# Mutations in an antibody Fv against UPF0434 protein GX714_00195

A lysine, held between two acidic side chains of the starting antibody, is the most distinctive residue of this site on the bacterial UPF0434 protein GX714_00195. It lies in a cysteine-containing loop that follows a short helix. All structures and binding outcomes here are computed predictions, and none comes from an assay.

Target: MLNEELLAILACPACKSKVELVADRWLVCQNAECRRKYPIRDEIPIMLVEEGTKYIDVSPEDIAGMEP

Starting Fv: VH: EVQLLESGGGLVQPGGSLRLSCAASGFTFSSHIMSWVRQAPGKGLEWVSSISDDGSSTYYADSVKGRFTISRDNSKNTLYLQMNSLRAEDTAVYYCAREEKFVPGYPAEDPVWGQGTTVTVSS VL: QAVLTQPASLSASPGASASLTCTLRSGISVNMNMIYWYQQKPGSPPQYLLRYFSDYMKQQGSGVPSRFSGSKDASANAGILLISGLQSEDEADYYCMIEDNKADVFGGGTKLTVL

Modelled complex:
Amino acid sequence: MLNEELLAILACPACKSKVELVADRWLVCQNAECRRKYPIRDEIPIMLVEEGTKYIDVSPEDIAGMEP
Amino acid sequence: EVQLLESGGGLVQPGGSLRLSCAASGFTFSSHIMSWVRQAPGKGLEWVSSISDDGSSTYYADSVKGRFTISRDNSKNTLYLQMNSLRAEDTAVYYCAREEKFVPGYPAEDPVWGQGTTVTVSS
Amino acid sequence: QAVLTQPASLSASPGASASLTCTLRSGISVNMNMIYWYQQKPGSPPQYLLRYFSDYMKQQGSGVPSRFSGSKDASANAGILLISGLQSEDEADYYCMIEDNKADVFGGGTKLTVL
């Protein structure tokens, strides 16, 4: 689980916007034009632009139910 | 090796325009946030602008908002800064920079800076 | 109110240590920010040295000697660059930086003189 101090410094690697933790398993970019989501696997956020690009078209509601 | 090479600096009168370019090589340009940082003669570093990986998001220092436009062409691995309505206080060396965020659990890459290009705004 | 405050100058002897401070403005906590450090020698672009959030979340720049290290003084709300075993080539300007929202914010820089 990411702690609050670490979460405060994380930013989308594609656009610098804040990310929010969703379902304890995803970091969701808060920039409506970016729309990238980054899975957390084994407590490690996969914050790579190429990974986040895979989920641009998945809604925040739908991402919450997906396996990271 | 990562290289950033700025060009397009020069002497211009107040109210004039210049376009700076930064040629990037040695890394996947389209996967990185890029920025411009300037340094007036004898002064410190001042962030000017940043642009997202695909160019969809741009951010500006208050001192340049409305006058400068950052852009990129990922097919040419090139970053741009269009500078309009130039003022004497815009006189500086302009550095192109690749930003890097620390990401837990991944190999960290260094922020990288170019050699700079000089802009002089003088009447 | 400057976001980051650095002393304008600092002198230290060869072989000694220098502790360069970067104080964040009231309302911005050093504990919640990654502190980046850059070195600049006359006539050259800035060179990245290191960044420090905590002892387990930090990164030394490629080729930067281990005598450069980062830390924080929470009671002073400051980031710290420690340079131990000072050498004449360490004479330079040193800048700290944080990301404040989507902006990058630099300190005013410290000129280190090695006498």

Numbering is sequential along each chain. Binder residues are marked VH or VL, and unmarked residues, such as that lysine, K16, belong to the target. Each mutant is compared with the parent, the best design so far, and replaces it only if predicted to bind better.

(1) The first mutation is K to I at VH position 101 in CDR-H3, where the lysine only grazes A11. It likely makes the Fv a much tighter binder than the parent and is carried forward. The isoleucine rests against A11 and P13, although VH S50 loses its hydrogen bond to K16. These nonpolar loop residues probably suit a branched hydrocarbon better than a charged side chain.

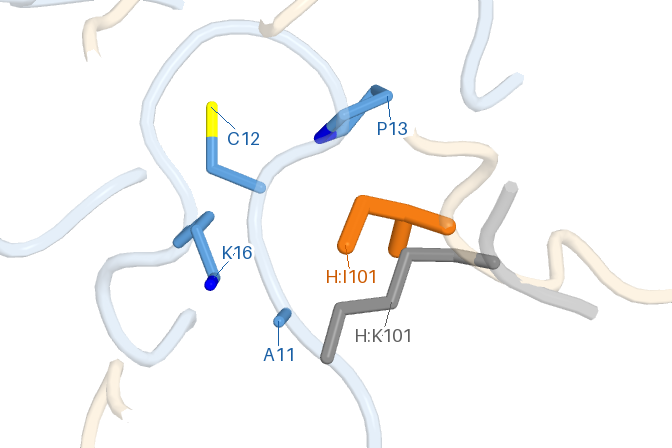
K to I at VH 101 beside A11, C12, P13 and K16, with the old side chain gray, the new one orange and target residues blue. The close-ups each come from a single predicted structure, whose polar contacts are dashed; a bond that most other predictions lack is treated as absent in the text.

(2) VH I33 in CDR-H1 lies across P13, A14, C15 and K16. Carrying I to D at this position, the binder forms a predicted interaction far weaker than the parent's. No reliable pose emerges, but a carboxylate plausibly sacrifices nonpolar contact and is costly to bury against this loop.

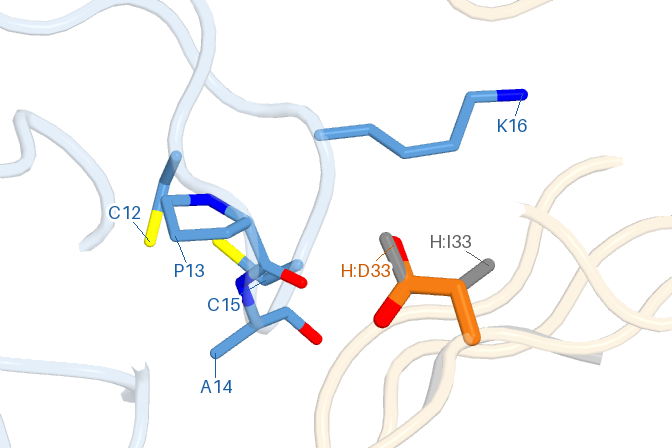
I to D at VH 33, overlaid on the parent's pose, with target residues C12 to K16.

(3) The next mutant has D to I at VH position 53 in CDR-H2. The aspartate forms a salt bridge with R36, touches A14 and shares a backbone hydrogen bond with it. Predicted binding is judged better, and this mutant becomes the parent. Isoleucine keeps both A14 interactions and reaches V49, suggesting that added nonpolar contact outweighs the lost salt bridge.

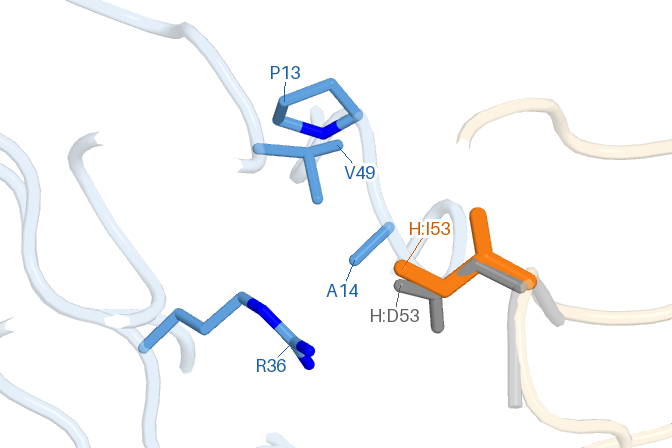
D to I at VH 53, with P13, A14, R36 and V49.

(4) Two CDR-H1 mutations come together: H to Y at VH position 32, which has no stable target contact, and I to D at VH position 33, which touches A14, C15 and K16. According to the model, the pair likely diminishes binding greatly. The complex cannot be placed with confidence. The aspartate could explain the loss, as in mutant 2, and the tyrosine's own effect is unknown.

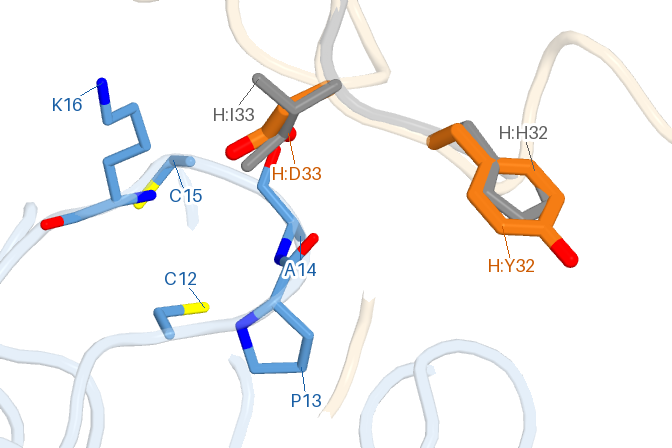
H to Y at VH 32 and I to D at VH 33, overlaid on the parent's pose, with target residues C12 to K16.

(5) VL F53 in CDR-L2 leans on E5 and I9 of the helix. F to I at this position likely makes the binder neither tighter nor looser. Isoleucine retains only I9, which VL M57 now also touches, perhaps compensating for the missing ring.

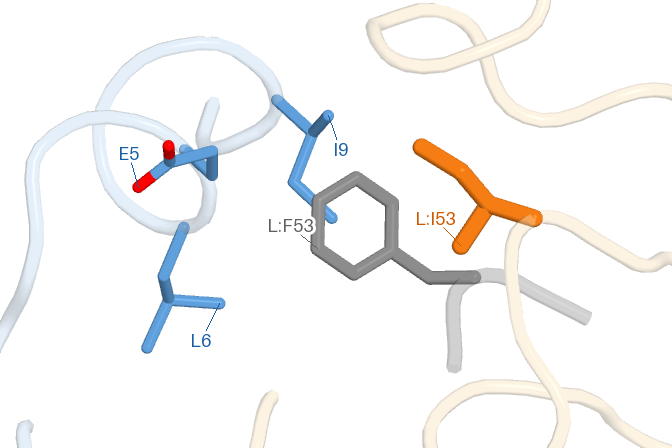
F to I at VL 53, with E5, L6 and I9.

(6) Y to G at VH position 106 removes a CDR-H3 side chain that sits against L48. The modelled interaction roughly matches the parent's in strength. Glycine hardly reaches L48, so that contact appears to contribute little.

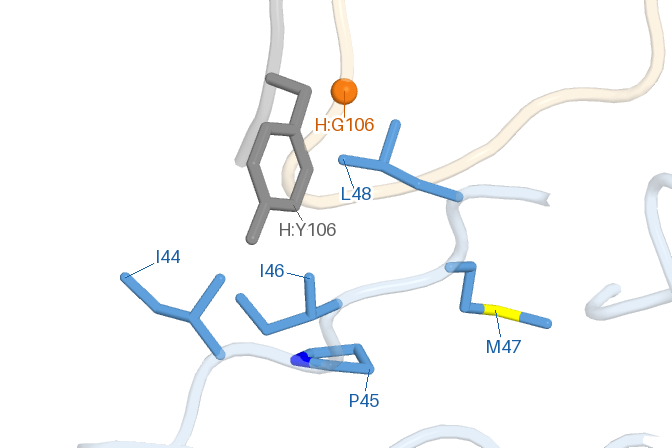
Y to G at VH 106, with target residues I44 to L48.

(7) This mutant combines M to R at VL position 32 in CDR-L1 with M to I at VL position 57 in CDR-L2. The methionines contact E5 and L6, respectively. Computed binding is judged better than the parent's, and both mutations are kept. The arginine lies against A8, the isoleucine only brushes L6, and VH F102 gains contact with L10. A better fit near the end of the helix may be responsible, but neither mutation can be credited alone.

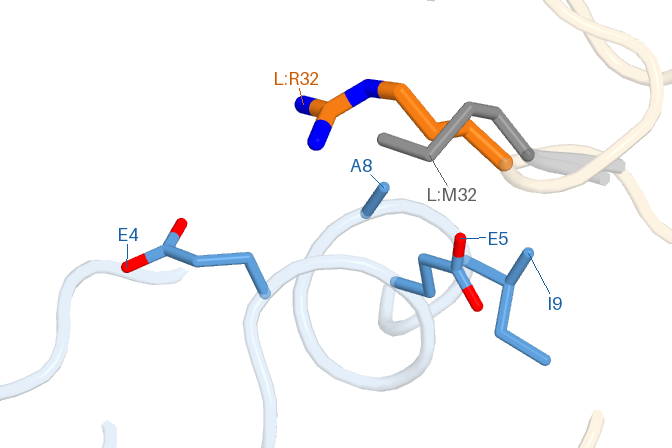
M to R at VL 32, with E4, E5, A8 and I9.

(8) VH V103 in CDR-H3 touches M47. From what the model says, V to M at this position likely has little effect on binding. Methionine meets the same residue, and its extra length seems to add nothing.

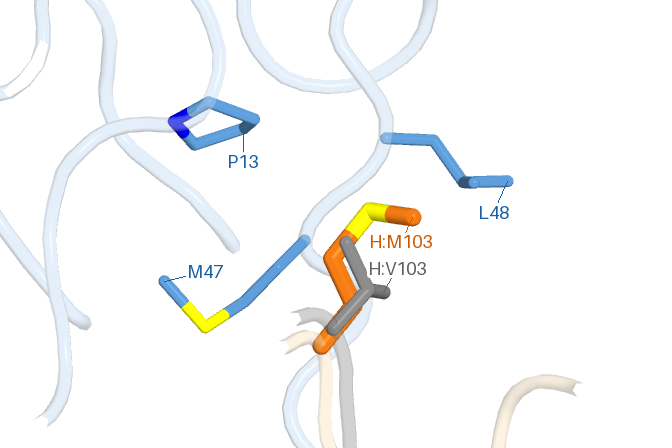
V to M at VH 103, with P13, M47 and L48.

(9) I to Y at VH position 33 replaces the side chain covering A14, C15 and K16. It likely makes the Fv a looser binder than the parent. Tyrosine keeps C15 and K16 but loses A14. K16 gives up hydrogen bonds to VH S50 and the VL K102 backbone, along with packing against VH E99, while gaining contact with VH I101 and a salt bridge and packing with VL E99. The ring may be too bulky to follow the loop as isoleucine does.

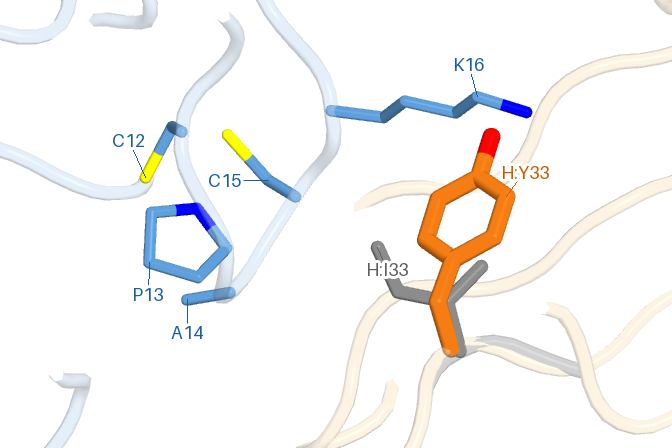
I to Y at VH 33, with target residues C12 to K16.

(10) VH F102 in CDR-H3 covers I9 and L10. With F to P at this position, the binder forms an interaction predicted to be weaker than the parent's. Proline makes no lasting target contact, although VL I57 settles against L6. Lost hydrophobic contact is the likely cause, and proline may also constrain the backbone.

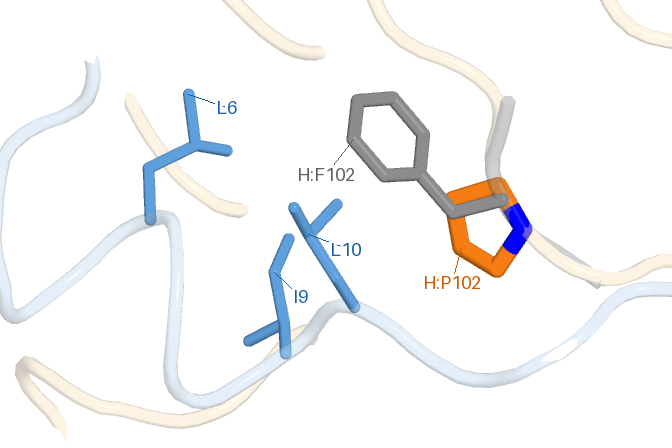
F to P at VH 102, with L6, I9 and L10.

(11) A to E at VH position 108 alters a CDR-H3 residue with no persistent target contact. Predicted binding is judged about equivalent to the parent's. Glutamate also stays clear of the target, which probably explains why its charge is tolerated.

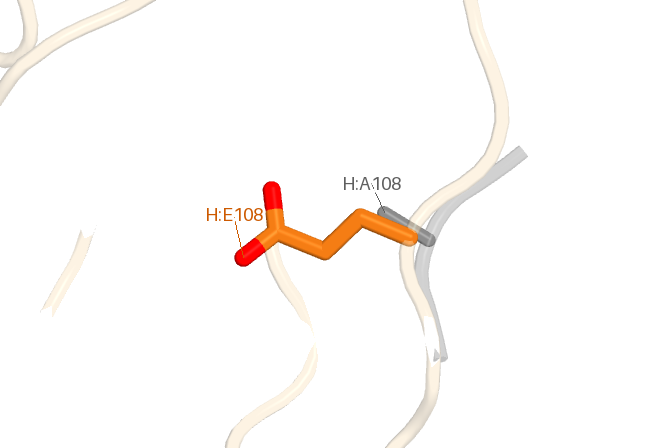
A to E at VH 108, with no target residue near enough to draw.

(12) VH S50 in CDR-H2 hydrogen-bonds to K16. In the model, S to I at this position likely leaves binding about the same. Isoleucine packs against K16, whose other partners change as in mutant 9, and VH Y59 loses its hydrogen bond to the C15 backbone. The new contacts, including the salt bridge from VL E99, may offset the losses.

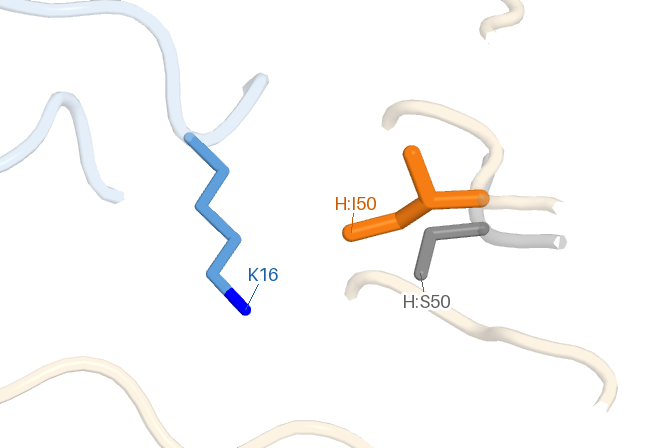
S to I at VH 50, with K16.

(13) F to L at VH position 102 puts an aliphatic side chain in place of the ring on I9 and L10. The result is likely a looser binder than the parent. Leucine reaches only I9, while VL I57 again meets L6. Together with mutant 10, this suggests that the position needs enough nonpolar surface to span both I9 and L10.

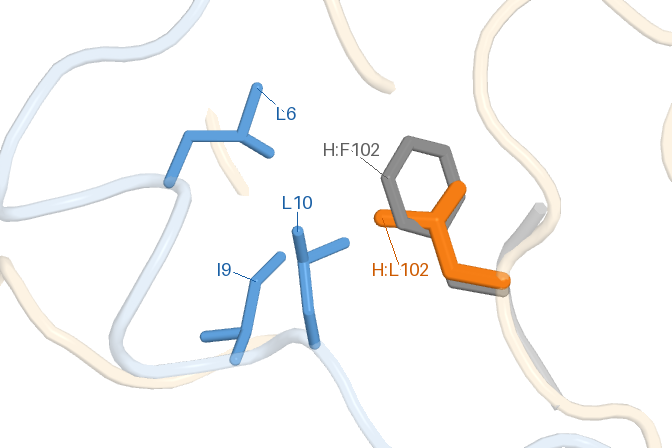
F to L at VH 102, with L6, I9 and L10.

(14) VH S52 in CDR-H2 sits against C15. Carrying S to W at this position, the binder is expected to interact far more weakly than the parent. Tryptophan contacts A14 and C15 and hydrogen-bonds to the A14 backbone, but the pose shifts. Hydrogen bonds from VH S50 to K16, VH I53 to A14 and VH S57 to N31 disappear, suggesting that the large ring displaces CDR-H2.

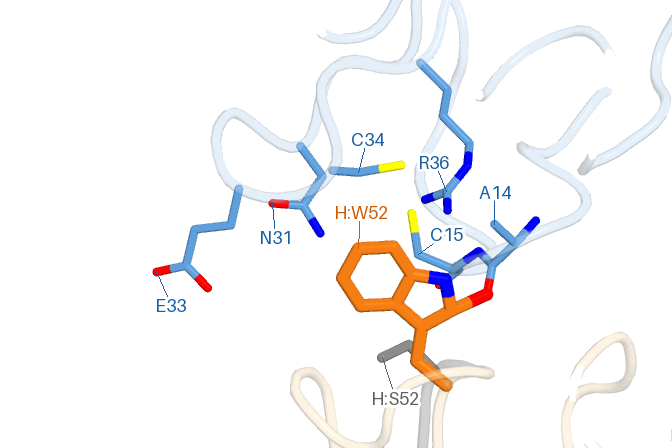
S to W at VH 52, with A14, C15, N31, E33, C34 and R36.

(15) S to Y at VH position 56 in CDR-H2 is paired with N to Y at VL position 101 in CDR-L3. The serine skims E33, and the asparagine has no consistent contact. Modelled binding is judged roughly equivalent to the parent's. VH Y56 still only skims E33, while VL Y101 hydrogen-bonds to the A8 backbone and touches A11 and K18. VL K102 loses contact with S17. The contacts do not clearly explain the absence of a gain.

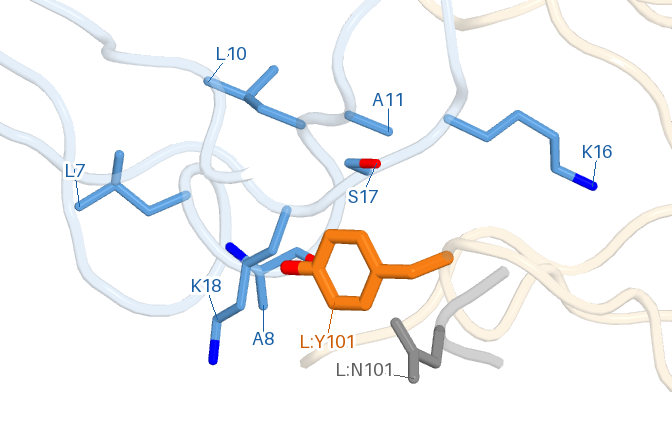
N to Y at VL 101, with L7, A8, L10, A11, K16, S17 and K18.

The best design overall is mutant 7, which carries K to I at VH 101, D to I at VH 53, M to R at VL 32 and M to I at VL 57. It is predicted to bind far better than the starting Fv, and its interface is modelled with confidence.

Final Fv: VH: EVQLLESGGGLVQPGGSLRLSCAASGFTFSSHIMSWVRQAPGKGLEWVSSISIDGSSTYYADSVKGRFTISRDNSKNTLYLQMNSLRAEDTAVYYCAREEIFVPGYPAEDPVWGQGTTVTVSS VL: QAVLTQPASLSASPGASASLTCTLRSGISVNRNMIYWYQQKPGSPPQYLLRYFSDYIKQQGSGVPSRFSGSKDASANAGILLISGLQSEDEADYYCMIEDNKADVFGGGTKLTVL

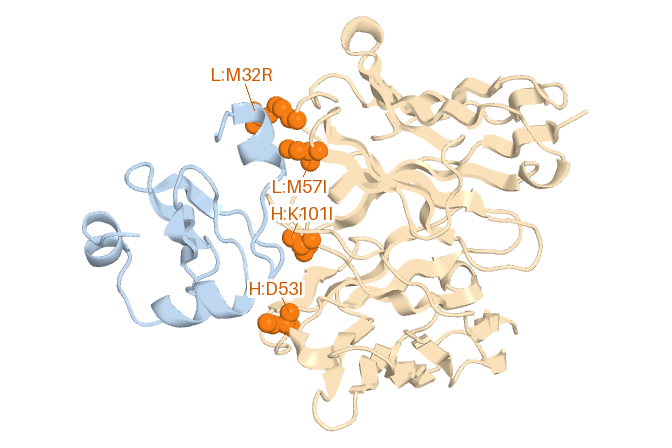
The final complex, with the target pale blue, the binder pale orange and side chains that differ from the start as orange spheres.

The predictions favor branched nonpolar side chains along the target loop from A11 to K16, specifically isoleucine at VH 33, 53 and 101. They also favor phenylalanine at VH 102 across I9 and L10, a small residue such as serine at VH 52, and VL R32 with VL I57, tested only as a pair. In the best design, VH E99 and VL D104 form salt bridges with K16, although no mutant tests them directly.

The substitutions tried at VH 50, 56, 103, 106 and 108 and at VL 53 and 101 make little predicted difference. The changes to avoid, according to the model, are aspartate or tyrosine at VH 33, tryptophan at VH 52, and leucine or proline at VH 102.